# Substitutions in a minibinder against a putative monooxygenase

The target was a putative monooxygenase from Streptomycetaceae.

Target sequence: MSEVTVVGRVVAKAGKEAELAQLLQAVIEPTRNEEGSLHYSIQQSIETPEEFIAIERWRHTEDLQRHFRSAHSQHLAAAVESLLAEPIKITTYRELTCGESPHEGDR

Starting binder sequence: SIEELKEKIIEILKKPGRKGYDPFQAYYLIYQLAIEDAIENGEEIPISDEEYYKYMKMYEELAEEAFKNQ

The two are predicted to dock like this:
């Protein structure tokens, strides 16, 4: 029932940054079209450009599991294996929210 | 190669911190093992859910190895 936030960390081998970026960019649209995909974006580190993250939000954990089984995810995993300096690191989070109401005491 | 991937997985599982083993990380790595094996054997991608079970057992063996040597 709860949404899940995912940070997927991807690190290119030296000289493979552009090739990795192109492959990561290619899955953005198919991933955003998946049932339960609330957000999907790829970010490249400004200071260490070999490092990328995927920032993701999924409606339910089952949607994330289905995403990993999708054809575009499996093809991406196959294509990037030789480009990675490190294994992909997947970390999951729960969003912390802040209640907001005009009549609640604010400070 | 699948053998290089197995070594990388063991390194992930040994990393300090939570000692954590995120089930989604595991799920991804199991499929990655399956994909690498399919590529080496000239088999088609995507793999089926039925084939997933074979690689889940392979992953479990890697996890045992990683934790045994800590």
């Amino acid at each position: 029932m709860s949404e899940v936030t995912v940070v997927g960390r991807v690190v290119a081998k030296a000289g493979k940054e552009a090739e990795l970026a192109q492959l990561l960019q290619a899955v953005i649209e198919p991933t955003r079209n998946e049932e339960g995909s609330l957000h999907y974006s790829i970010q490249q580190s400004i200071e260490t450009p070999e490092e990328f993250i995927a920032i993701e939000r999924w409606r339910h954990t089952e949607d994330l599991q289905r995403h990993f089984r999708s054809a575009h995810s499996q093809h991406l995993a196959a294509a990037v294996e030789s480009l990675l300096a490190e294994p992909i690191k997947i970390t999951t989070y729960r969003e912390l929210t802040c209640g907001e109401s005009p009549h609640e005491g604010d400070r | 190669s699948i053998e290089e991937l197995k070594e990388k997985i063991i390194e992930i599982l040994k990393k300090p911190g939570r000692k954590g083993y995120d089930p989604f990380q595991a799920y991804y790595l199991i499929y990655q093992l399956a994909i690498e094996d399919a590529i080496e054997n000239g088999e088609e991608i995507p793999i089926s859910d039925e084939e997933y079970y074979k690689y889940m057992k392979m992953y479990e063996e890697l996890a045992e190895e990683a934790f045994k040597n800590q």

All structures and changes in binding were predicted computationally, and none was measured in the laboratory.

1. Against the starting design, the variant combining Lys8 to Arg and Ile47 to Met was predicted to lose on binding. In the starting binder, Lys8 of the first helix rested against target Pro87, and the loop residue Ile47 made a backbone hydrogen bond to target Gln74. The variant could not be placed reliably on the target, and neither substitution could be blamed alone. The starting design remained the parent.

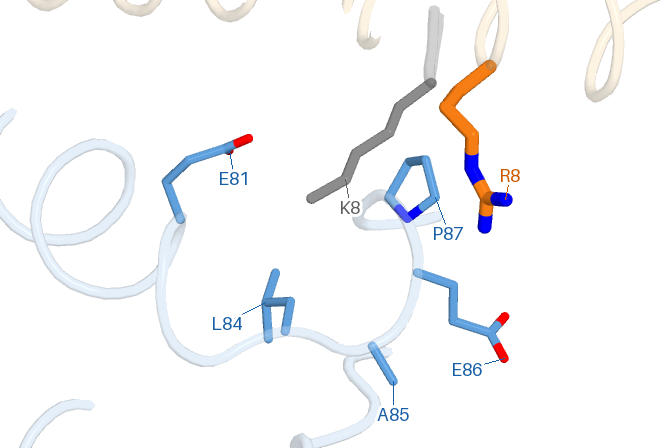
Binder Lys8 to Arg near target Glu81, Ala85 and Pro87, with the old side chain in gray, the new one in orange and target residues in blue. Each close-up shows one of several predicted models, with close polar atoms joined by dashes; the text goes by what most predictions agree on, which may be fewer bonds.

2. Predicted binding improved after the substitution of Ile12 to Glu. In the binder's first helix, isoleucine had touched target Pro87, whereas glutamate made no consistent contact. Elsewhere, binder Tyr31 left target Arg69 for Ala77 and the backbone of Ser73, while binder Tyr52 settled against Arg69. The benefit may therefore have been indirect. This variant became the parent.

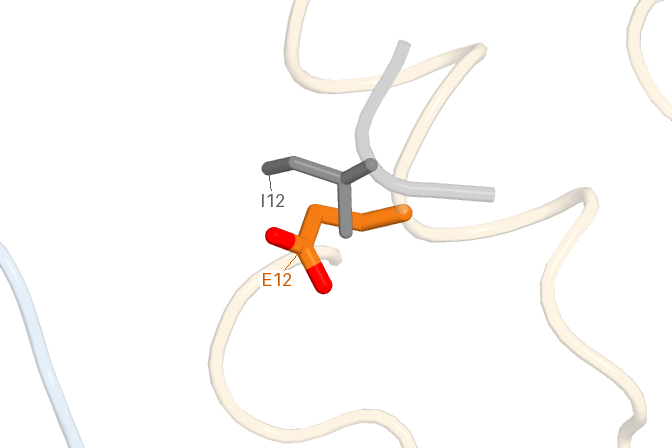
Binder Ile12 to Glu, with the old binder superimposed on the new pose.

3. Gln25 to Trp gave what was expected to be a far worse binder. From the binder's second helix, glutamine had hydrogen-bonded to the backbone of target Ile88 and Ile90 and lain against Lys89 and Ile90. No dependable complex emerged with tryptophan, whose bulky ring probably could not reproduce the amide's bonding at this strand. The parent was kept.

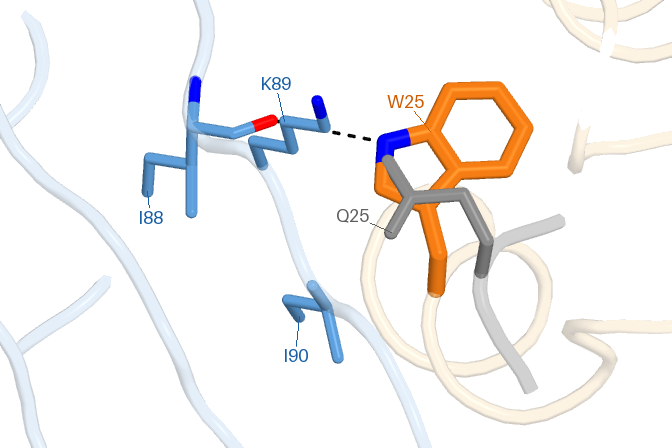
Binder Gln25 to Trp beside target Ile88, Lys89 and Ile90.

4. The variant with Glu36 to Leu and Asp37 to Glu was set against the parent, and its computed binding was superior. Both positions lay in the binder's second helix. Glu36 had placed a negative charge beside target Glu81, and leucine kept the contact without the charge, while position 37 had no regular partner before or after. Binder Ile2 and Leu5 also reached target Glu81, and binder Lys8 bonded to the backbone of target Ala85, although binder Gln25 lost its bond to target Ile88. Relief of repulsion was a plausible cause, but neither substitution was tested alone. Both were carried forward.

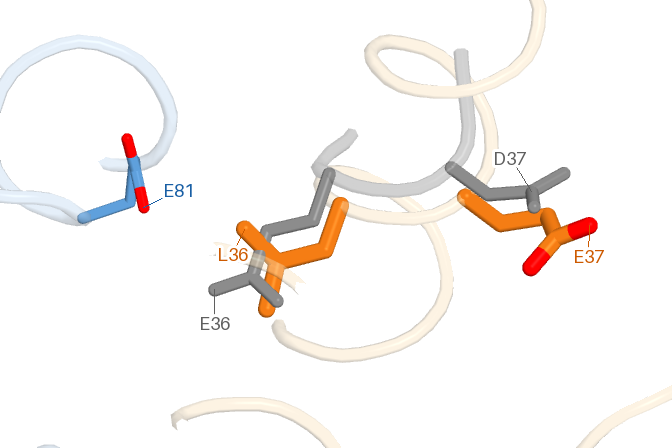
Binder Glu36 to Leu and Asp37 to Glu, shown with target Glu81.

5. The sequence containing Ile47 to Phe was predicted to bind more loosely than the parent. The backbone hydrogen bond from this loop position to target Gln74 survived, but binder Tyr31 lost target Ala77, and binder Tyr53 lost its packing and hydrogen bond with target Arg69. The larger ring may have disturbed neighbouring parts of the binder. Isoleucine was retained.

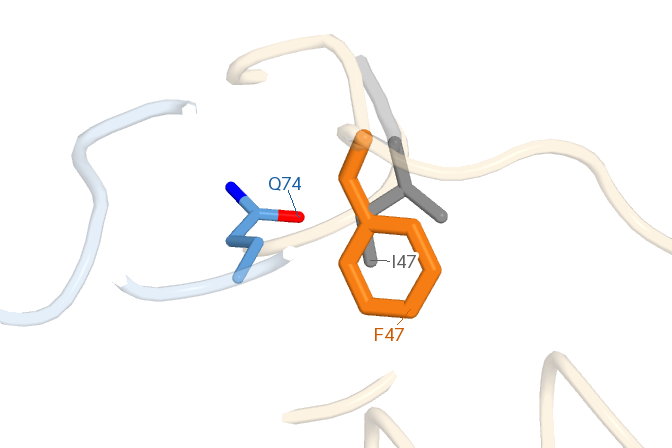
Binder Ile47 to Phe beside target Gln74.

6. Against the parent, Tyr31 to Ser was predicted to win on binding by a wide margin. From the binder's second helix, tyrosine had bonded to the backbone of target Phe68, Ser73 and Gln74 and pressed against Phe68 and Ala77. Serine only grazed Phe68, and binder Ile35, Leu36 and Ile45 each lost an interaction too. These losses did not explain the gain, although the ring may have crowded the interface. This variant became the parent.

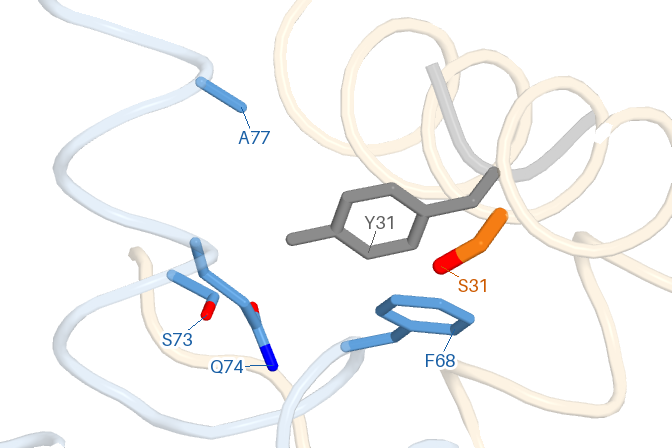
Binder Tyr31 to Ser among target Phe68, Ser73, Gln74 and Ala77.

7. Modelled binding improved after Phe24 to Gln. At this position in the binder's second helix, glutamine preserved the ring's contacts with target Thr61, Leu64 and Thr92 and added a hydrogen bond to target Gln65. Binder Gln25 also gained packing against target Ile90. This partly polar patch appeared to suit a side chain that could both pack and hydrogen-bond, and the substitution was carried forward.

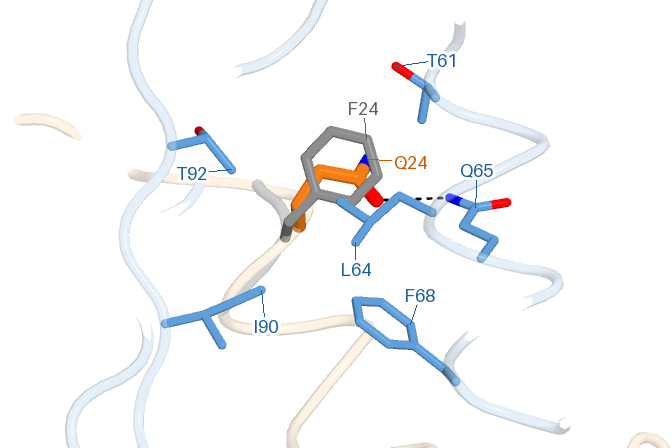
Binder Phe24 to Gln among target Thr61, Leu64, Gln65 and Thr92.

8. Tyr27 to Arg together with Tyr52 to Ile yielded a far worse binder in the predictions. Tyr27, in the binder's second helix, had rested on target Gln65 and Phe68, and Tyr52, in its third, on target Arg69. Neither replacement held a lasting contact, and hydrogen bonds to target Glu81 and Thr92 were lost elsewhere. The loss of aromatic packing probably mattered, but this variant could not apportion the effect. Both substitutions were discarded.

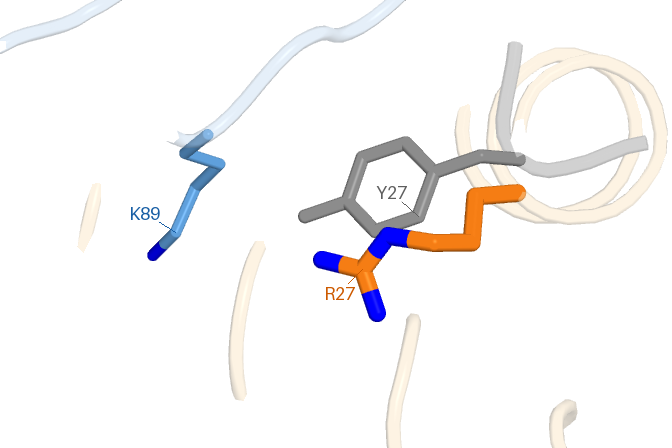
Binder Tyr27 to Arg with target Lys89, the old binder being superimposed on the new pose.

9. When the Tyr52 to Asp variant was compared with the parent, its predicted binding was markedly inferior. Aspartate still touched target Arg69 and formed a salt bridge with it. However, binder Tyr53 lost its hydrogen bond and packing with that arginine, and binder Pro46 lost target Gln74. A complementary charge apparently could not replace the broad surface of the ring, and the parent stood.

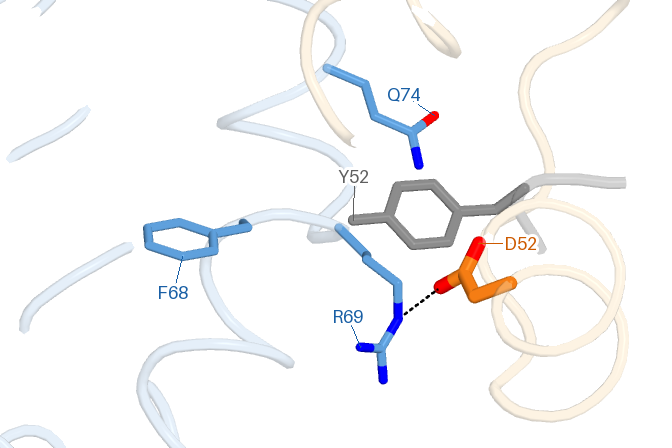
Binder Tyr52 to Asp near target Phe68, Arg69 and Gln74.

10. The sequence containing Pro46 to Leu was computed to bind much more loosely. In the binder's loop, proline had met both Ala71 and Gln74 of the target, whereas leucine met only Ala71. Binder Ile45 gained target Ala78, but binder Ser1 lost its backbone bond to target Glu81. Proline restricts the backbone and may have held the loop in a suitable shape. It was retained.

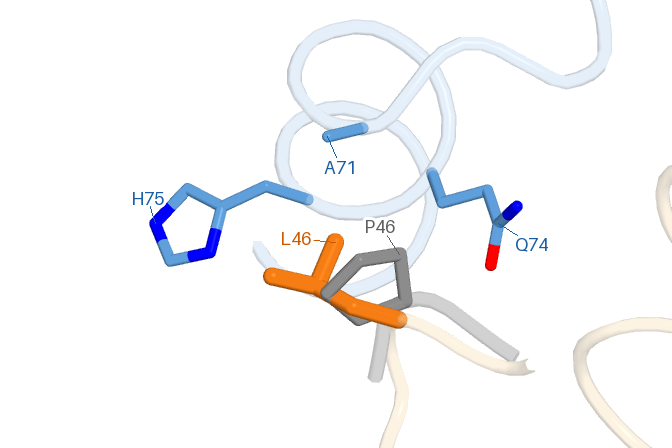
Binder Pro46 to Leu near target Ala71, Gln74 and His75.

11. Against the parent, Gln25 to Ile was predicted to lose heavily on binding. Glutamine's hydrogen bond to the backbone of target Ile90 disappeared, and isoleucine merely brushed target Ile90 and Thr92. The binder shifted, losing interactions with target Pro87, Thr92 and Gln65. Together with the tryptophan variant, this suggested that the target strand needed the amide as a partner. The substitution was dropped.

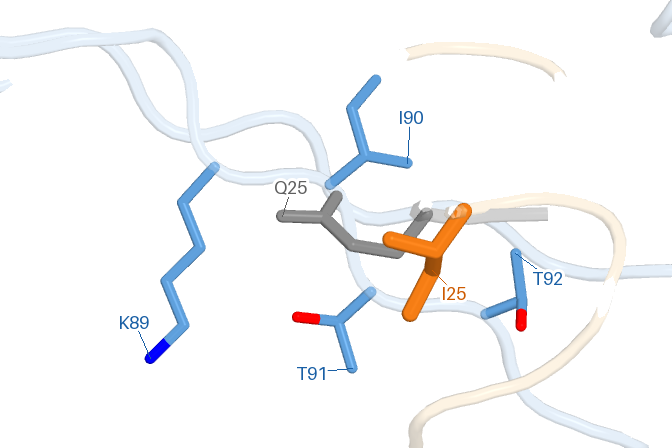
Binder Gln25 to Ile beside target Lys89, Ile90, Thr91 and Thr92.

12. Predicted binding deteriorated sharply after Ser31 to Ala. The binder's serine had made only marginal contact with target Phe68, and the alanine variant had no reliable placement, so the contacts offered no explanation. Small size alone evidently did not account for serine's advantage over tyrosine, and its hydroxyl may have mattered. Serine was kept.

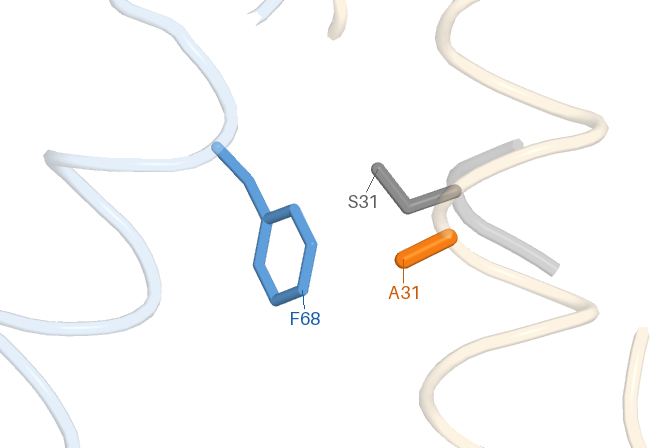
Binder Ser31 to Ala beside target Phe68.

13. Ile47 to Thr produced what was modelled as a much poorer binder. The parent's loop had bonded to target Gln74 through the backbone here, but the variant's position on the target was uncertain. Since phenylalanine had also been unfavourable, as had methionine in a paired substitution, isoleucine's shape and hydrophobicity may have supported the loop. The parent was unchanged.

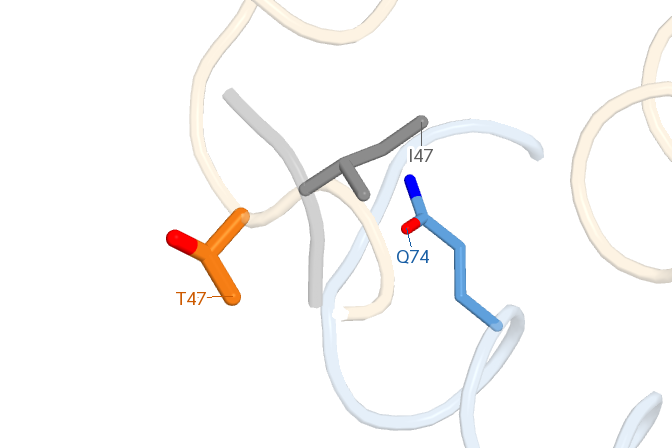
Binder Ile47 to Thr beside target Gln74.

14. Set against the parent, the Tyr27 to Leu variant was far inferior in computed binding. Like tyrosine, leucine lay against target Gln65 and Phe68. Binder Lys8 gained a bond to the backbone of target Ala85, but binder Ser1 lost its bond to target Glu81, and binder Gln24 parted from target Thr61. A flat ring may have seated the binder on this target helix better than a branched side chain, and tyrosine stayed.

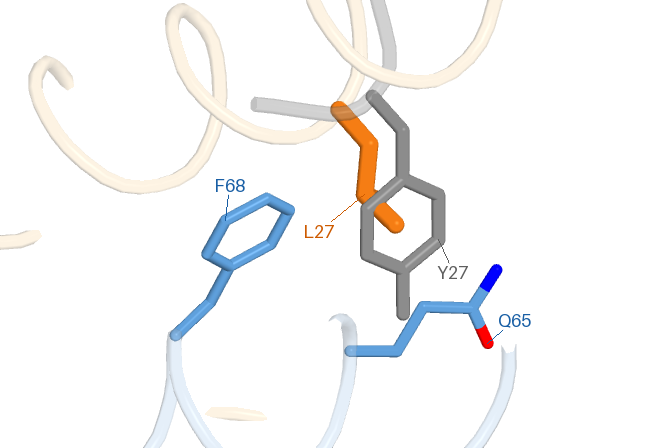
Binder Tyr27 to Leu beside target Gln65 and Phe68.

15. The sequence containing Asp22 to Val was expected to bind far less tightly. From the loop before the binder's second helix, aspartate had touched target Thr92 and hydrogen-bonded to both its backbone and its side chain. Valine, whose side chain cannot form such bonds, kept no stable contact, and binder Ile35 lost target Ala77. Aspartate probably served as a polar anchor and was retained.

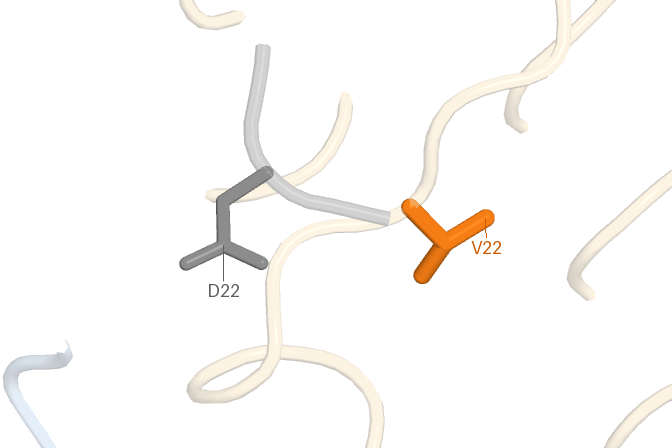
Binder Asp22 to Val, with the old binder superimposed on the new pose.

16. Against the parent, Tyr52 to Leu lost on predicted binding. Leucine maintained the packing against target Arg69, and binder Tyr27 gained a hydrogen bond to that residue. However, binder Ser1 lost its bond to target Glu81, and binder Gln24 its contact with target Thr61. The penalty was smaller than with aspartate, suggesting that nonpolar bulk partly replaced the ring. The substitution was not kept.

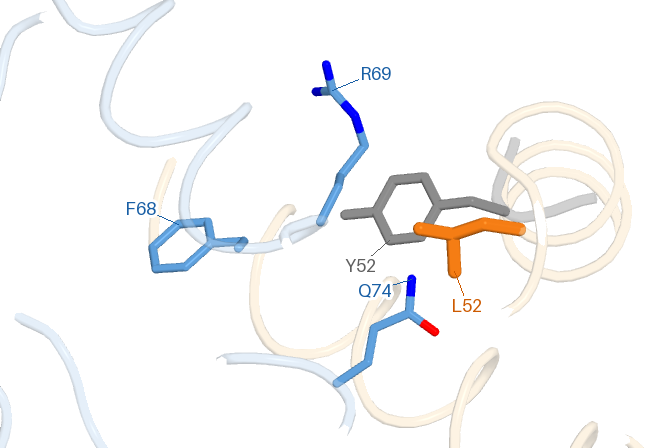
Binder Tyr52 to Leu near target Phe68, Arg69 and Gln74.

The best design overall was variant 7, which carried Ile12 to Glu, Phe24 to Gln, Tyr31 to Ser, Glu36 to Leu and Asp37 to Glu. It was predicted to bind far better than the starting design, and its interface was modelled with confidence. In this complex, binder Glu12 formed a salt bridge with target Lys89 that had not been evident when the substitution was introduced.

Final binder sequence: SIEELKEKIIEELKKPGRKGYDPQQAYYLISQLAILEAIENGEEIPISDEEYYKYMKMYEELAEEAFKNQ

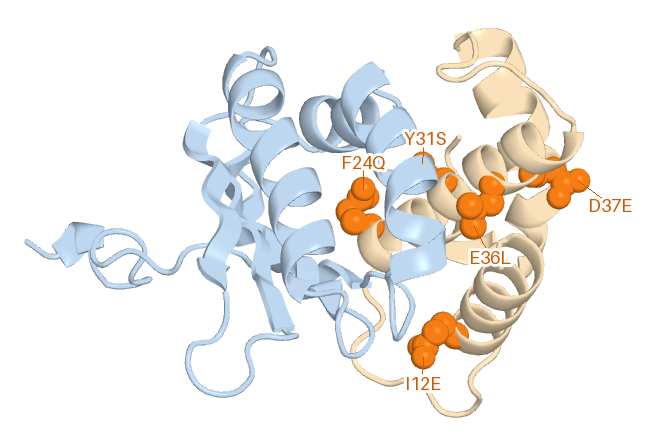
The final complex, with the target in pale blue, the binder in pale orange and the side chains that differ from the start as orange spheres.

Along the target strand from Lys89 to Thr92, the predictions favoured hydrogen-bonding side chains, namely Asp22 and Gln25 of the binder, with binder Gln24 reaching the adjacent target Gln65. On the target's helical surface, they favoured aromatic rings, with binder Tyr27 against Gln65 and Phe68 and binder Tyr52 against Arg69, which binder Asp49 and Tyr53 also engaged. They further preferred Pro46 and Ile47 in the binder loop at target Gln74, a small polar serine at binder position 31 and, less certainly, an uncharged residue at binder position 36 near target Glu81. They disfavoured hydrophobic replacements at binder positions 22 and 25, removal of the rings at 27 and 52, and the changes tried at 46 and 47, even where the immediate contact survived.